Minibinder design against a Lutibacter TonB-dependent receptor

The target was a TonB-dependent receptor from Lutibacter, possibly just one domain of it. Its binding site consisted mostly of loops and strands, mixing hydrophobic and charged side chains.

Target sequence: MKLKLLFFLTIITLSANSQNFKVGSFFTETIKNGIVQGIVLDGELEKTPLVFAKITVKELAKSINTNTEGAYKLKLKPGTYTLLFDFIGYDTKKVVNVVVKNNTKTNLNQTLKASTINGNFSITSLN

Starting binder, 78 residues: NEDDEDEELEKYQRLMARVLILMAEVLELAQESESEEDDDDDEIEAYDGDENPEDIFEALMQKVDAYKERIAKLRRRQ

The binder had two helices joined by a long loop. The helices faced target Val51, Phe52, Phe87, Ile88 and Tyr90 and the stretch from Asp42 to Pro49, while the loop ran past target Lys62, Asn67 and Lys75. All structures and binding effects below were model predictions, and experiments might show something different. Each mutant was made from, and compared with, the best design so far, called the incumbent.

1. Tyr12Phe/Asp48Ala/Ala72Asp improved the modelled interface and became the incumbent. On the first helix, Tyr12 had only grazed target Glu44 and Leu45, whereas phenylalanine, lacking the hydroxyl, packed against both. Ala48 in the loop gained a contact with target Asn67, and position 72 had no lasting contact either way. The new packing may explain the gain, though no replacement was tested alone.

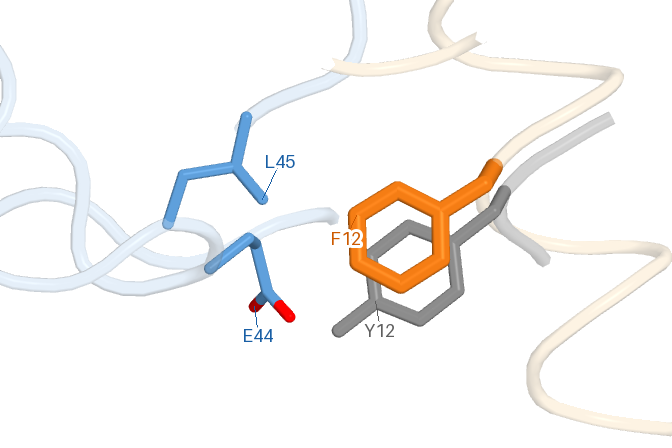
Tyr12Phe beside target Glu44 and Leu45, with the old side chain gray, the new one orange and target residues blue. Each close-up shows one of several predicted models, with close polar atoms joined by dashes; the text goes by what most predictions agree on, which may be fewer bonds.

2. Ala46Arg/Tyr47Phe left the modelled interaction about the same, and the incumbent stayed. Arg46 only brushed target Ile64, against which alanine had packed, and Phe47 lost the tyrosine's contact with target Lys73. Binder Glu45 also gave up its salt bridge to target Lys75. These loop contacts seemed to matter little.

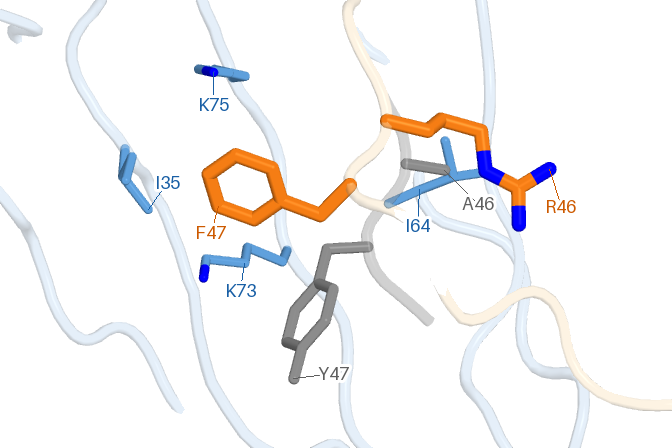
Tyr47Phe and Ala46Arg near target Ile64, Lys73 and Lys75, with the old binder laid onto the new pose.

3. With Glu10Gln/Phe12Tyr/Arg14Gln, the modelled interaction got weaker, and the mutant was dropped. The restored tyrosine hydrogen-bonded to the backbone of target Glu44 in place of packing on Glu44 and Leu45. Gln14 packed against target Ile117, and position 10 stayed clear of the target. Together with the first mutant, this suggested that nonpolar packing suited position 12 better than a hydrogen bond.

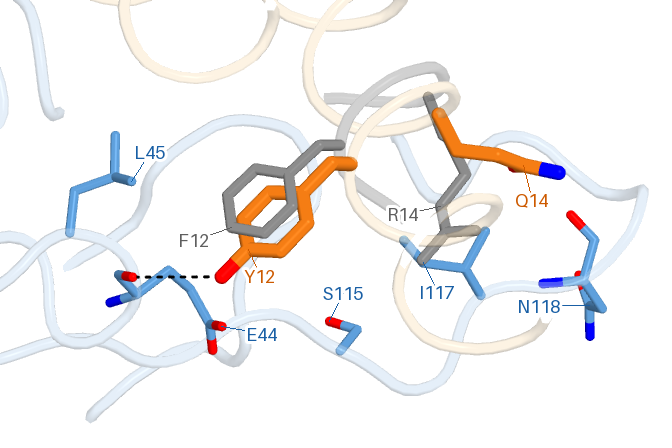
Arg14Gln and Phe12Tyr with target Glu44, Leu45, Ser115 and Ile117.

4. The modelled interface deteriorated sharply with Val26Tyr/Ala46Ile/Tyr47His, and the binder could no longer be placed reliably. Val26, on the first helix, had rested against target Phe52, where a tyrosine may have been too bulky. The two loop replacements, next to target Ile64 and Lys73, could also have contributed.

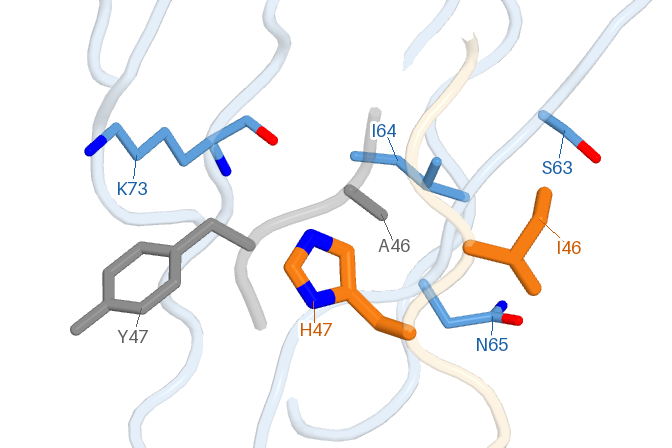
Tyr47His and Ala46Ile near target Ile64 and Lys73, with the mutant laid onto the earlier design's pose.

5. Tyr47Gln/Lys63Phe made the modelled interaction much weaker, leaving no dependable binding geometry. From the second helix, Lys63 had formed a salt bridge with target Asp42 and hydrogen bonds to target Thr48 and the Pro49 backbone. Phenylalanine can supply none of these, so it was a likelier cause than Gln47, which replaced a residue that only packed on target Lys73.

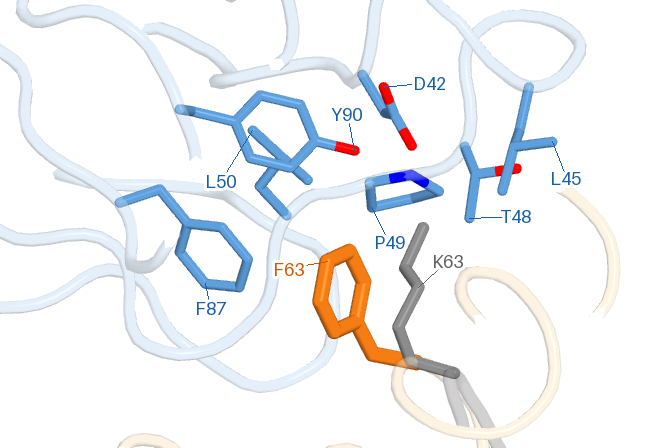
Lys63Phe among target Asp42, Thr48 and Pro49.

6. Leu22Glu/Tyr67Gln caused a large deterioration of the modelled interface, and the binder's position became uncertain. Leu22 had sat among target Phe52, Phe87 and Ile88, a hydrophobic patch where burying a carboxylate would be costly. Binder Tyr67 had packed on target Leu45 and hydrogen-bonded to Tyr90, a double role that glutamine would struggle to fill. Either loss might have been enough.

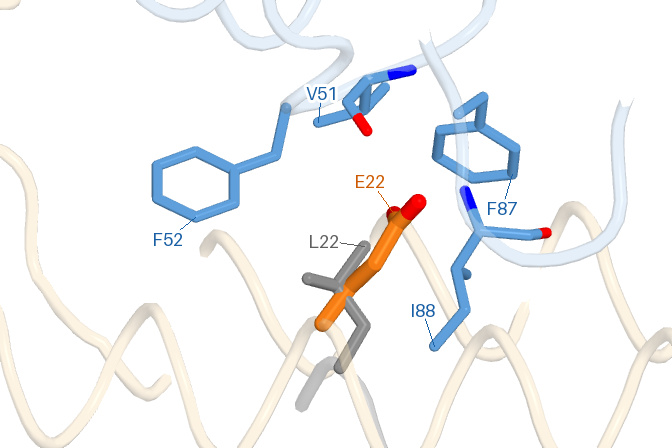
Leu22Glu facing target Phe52, Phe87 and Ile88, with the mutant laid onto the earlier design's pose.

7. For Leu22Phe/Glu51Asp/Tyr67Glu, the modelled interaction got far weaker, again without a reliable pose. Phenylalanine kept position 22 hydrophobic, but its rigid ring may not have fitted the space leucine filled. Position 67 once more lost its aromatic ring, so the two effects could not be separated. Binder Glu51 had only skimmed target Asn65.

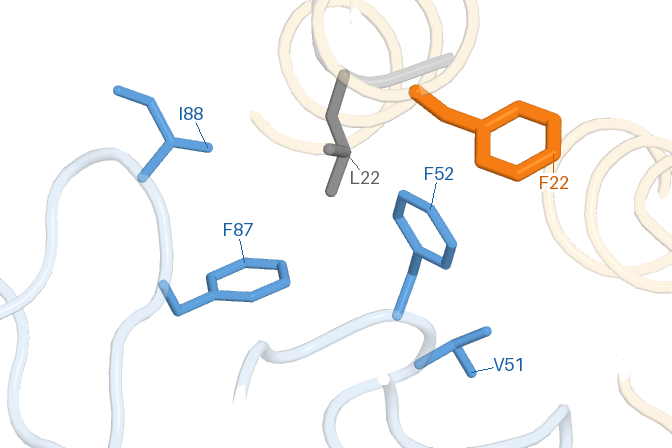
Leu22Phe with target Val51, Phe52, Phe87 and Ile88.

8. Arg18Asp/Ala46Ser strengthened the modelled interaction, and this mutant took over as the incumbent. Asp18 on the first helix packed against target Ile88, as arginine had, and Ser46 kept the contact with target Ile64. Elsewhere, binder Glu51 gained target Asn67, while binder Leu60 lost target Phe87. The contacts offered no clear explanation for the gain.

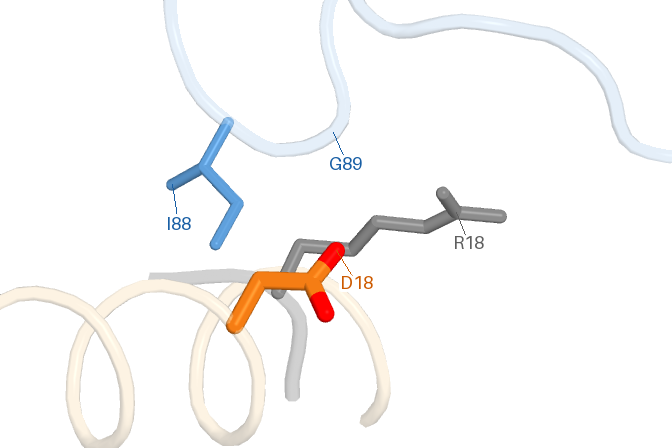
Arg18Asp beside target Ile88 and Gly89.

9. Asp42Asn/Ala66Gly/Arg70Ser had no appreciable effect on the modelled interface and was not kept. Binder position 42, in the loop, went from no lasting contact to glancing ones with target Asn33, Lys75 and Lys77. Positions 66 and 70 on the second helix only brushed target Leu45 before and after. All three appeared peripheral.

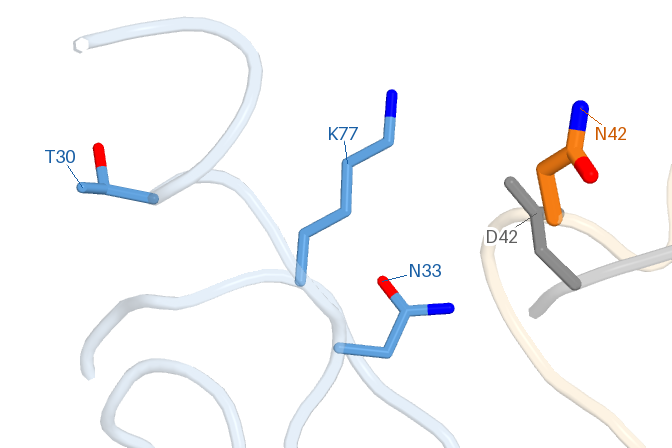
Binder Asp42Asn near target Thr30, Asn33 and Lys77.

10. The modelled interaction weakened with Arg14Ser/Leu15Met/Arg70Lys, so the incumbent remained. Leu15 had packed on target Gly89, Tyr90 and Ala114; methionine kept the last two but exchanged Gly89 for Glu44. Positions 14 and 70 had little or no contact to lose. Branched leucine may have fitted this spot better than flexible methionine, although that replacement was not isolated.

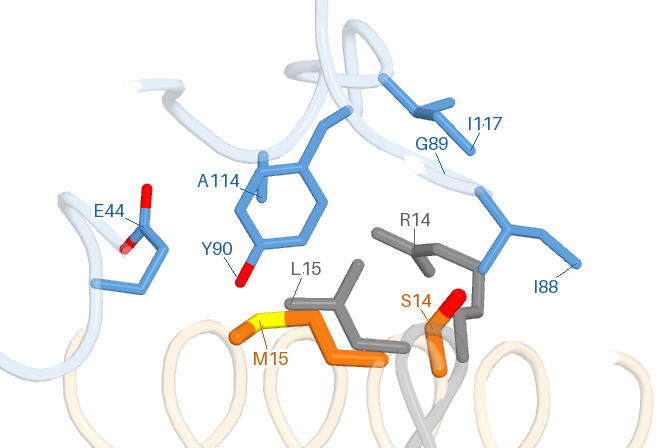
Leu15Met and Arg14Ser with target Glu44, Gly89, Tyr90 and Ala114.

11. Ile44Trp/Lys63Tyr made the modelled interface deteriorate severely. In the loop, Trp44 kept the isoleucine's contacts with target Lys62, Ile64 and Leu74 and added Ser63 and Leu76. Binder Tyr63 hydrogen-bonded to target Asp42 and packed on Leu45 and Leu50, but the salt bridge and the bonds to Thr48 and Pro49 were gone. Extra packing apparently could not make up for the lysine's polar network, though the bulky tryptophan may also have been a burden.

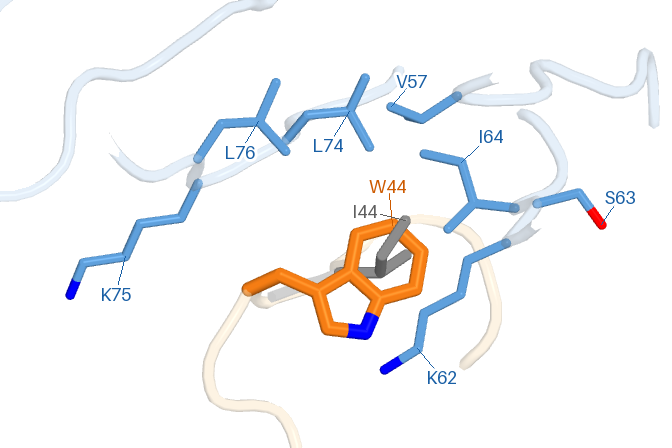
Ile44Trp against target Lys62, Ser63, Ile64, Leu74 and Leu76.

12. With Phe12Val/Asp42Trp/Leu60Gln, the modelled interaction became much weaker and no trustworthy pose emerged. Valine has less reach than the phenylalanine that had packed on target Glu44 and Leu45. Glutamine put a polar group where binder Leu60 had met target Val51. These seemed likelier causes than binder position 42, which had made no lasting contact, though a tryptophan there could have interfered.

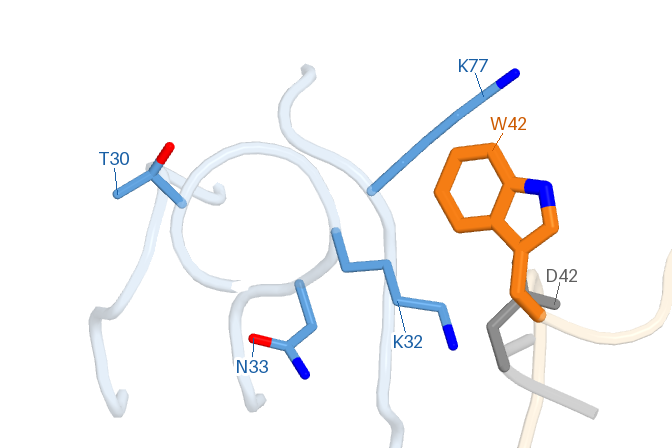
Binder Asp42Trp near target Thr30, Lys32, Asn33 and Lys77.

13. Glu5Ile/Glu25Gln/Glu45Pro improved the modelled interface and became the new incumbent. Binder Glu45 had made only passing contact with target Lys73 and Lys75, whereas proline packed on Leu74 and Lys75. Positions 5 and 25 stayed clear of the target. A compact side chain may have let the loop settle closer, but the removal of three negative charges could also have mattered.

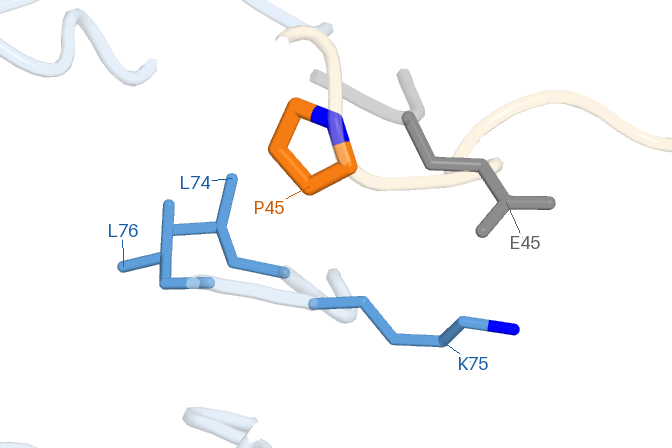
Glu45Pro beside target Leu74, Lys75 and Leu76, with the old binder laid onto the new pose.

14. Asp18Leu/Pro45Val/Lys63Gln weakened the modelled interaction greatly, and the binding geometry became unreliable. Glutamine can donate hydrogen bonds, but it is shorter than lysine and cannot form a salt bridge with target Asp42. As with the earlier Lys63 mutants, that loss was the main suspect. The replacements facing target Ile88 (position 18) and Leu74 and Lys75 (position 45) may have added to it.

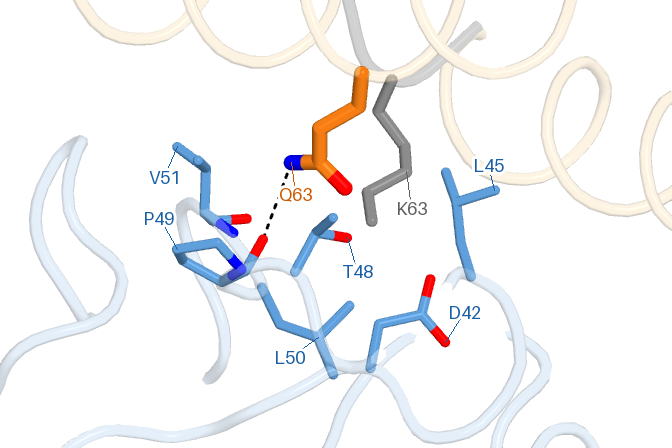
Lys63Gln with target Asp42, Thr48 and Pro49.

15. The modelled interface was essentially unchanged by Asp42Glu/Tyr47Pro/Lys68Arg, and the incumbent was retained. Pro47 packed on target Asn67, whereas tyrosine had only grazed Lys73. Binder position 42 lost a faint contact with target Lys77, and position 68 made none. The loop apparently did not need an aromatic residue at 47.

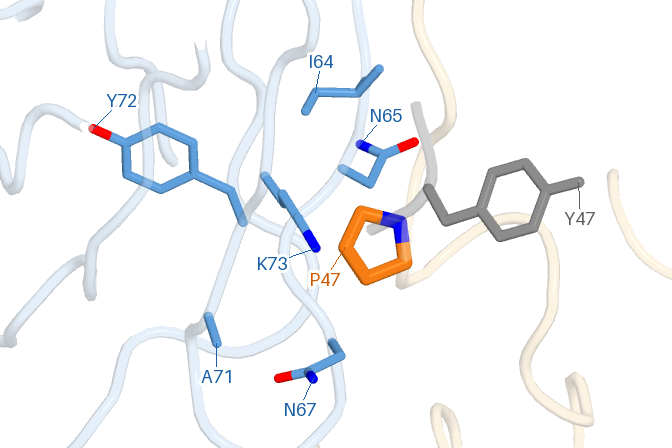
Tyr47Pro near target Asn65, Asn67 and Lys73.

16. Asp4Ala/Gln31Arg/Ile44Leu made the modelled interaction neither stronger nor weaker, and was set aside. Leu44 packed on target Lys62 just as isoleucine had, consistent with either aliphatic side chain suiting the lysine's hydrocarbon stem. Positions 4 and 31 on the first helix made no lasting contact.

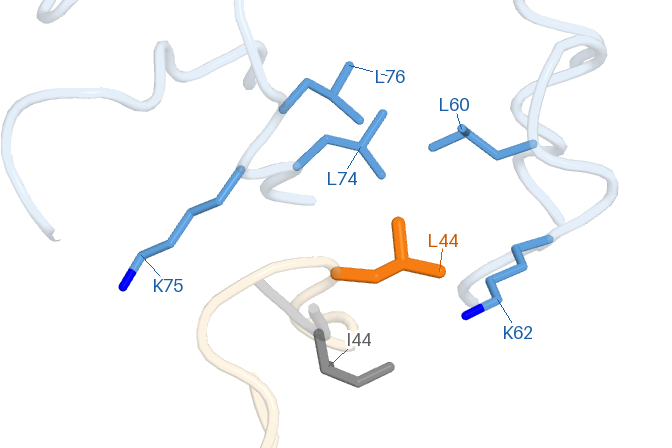
Ile44Leu beside target Leu60, Lys62 and Leu74.

17. Glu7Ala/Pro45Ala/Tyr47Ala left the modelled interface much as it was, so the incumbent stood. Ala45 still packed on target Lys75 but lost Leu74, Ala47 brushed target Lys73 as tyrosine had, and position 7 stayed clear. Proline itself therefore seemed unnecessary at 45, where another small side chain served.

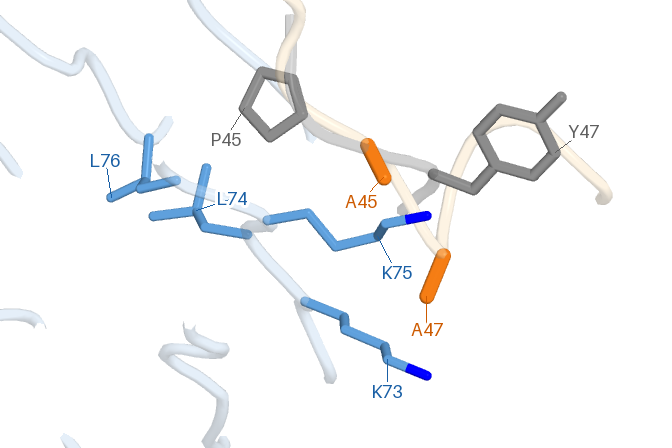
Tyr47Ala and Pro45Ala with target Lys73, Leu74 and Lys75.

The best design overall was mutant 13, which carried Glu5Ile/Tyr12Phe/Arg18Asp/Glu25Gln/Glu45Pro/Ala46Ser/Asp48Ala/Ala72Asp relative to the start. Its modelled interaction was far stronger than that of the starting binder, and its interface was predicted with confidence.

Final sequence: NEDDIDEELEKFQRLMADVLILMAQVLELAQESESEEDDDDDEIPSYAGDENPEDIFEALMQKVDAYKERIDKLRRRQ

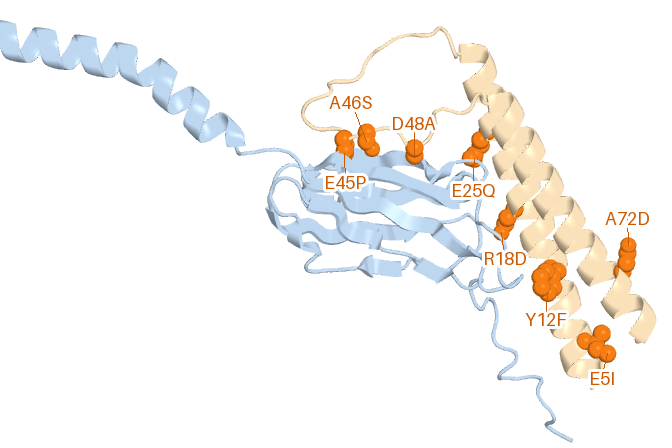
The final complex, with the target pale blue, the binder pale orange and side chains that differ from the start as orange spheres.

The predictions favored a binder that covered the target's hydrophobic patch of Val51, Phe52, Phe87 and Ile88 with medium-sized aliphatic side chains, here Val19, Leu22, Val26, Leu29, Ile56 and Leu60. Beside that patch, they favored phenylalanine at 12 against target Glu44 and Leu45, and leucine at 15 against target Gly89, Tyr90 and Ala114. They also favored lysine at 63, bonded to target Asp42, Thr48 and the Pro49 backbone, and tyrosine at 67, reaching target Leu45 and Tyr90. The binder's loop was more permissive, accepting isoleucine or leucine at 44, proline or alanine at 45, and several residue types at 47.

Since replacements always came in groups, the warnings were inferences. The predictions argued most consistently against replacing Lys63. They also disfavored charged, polar or aromatic residues in place of the aliphatic ones at 22, 26 and 60, and the loss of the aromatic ring at 67.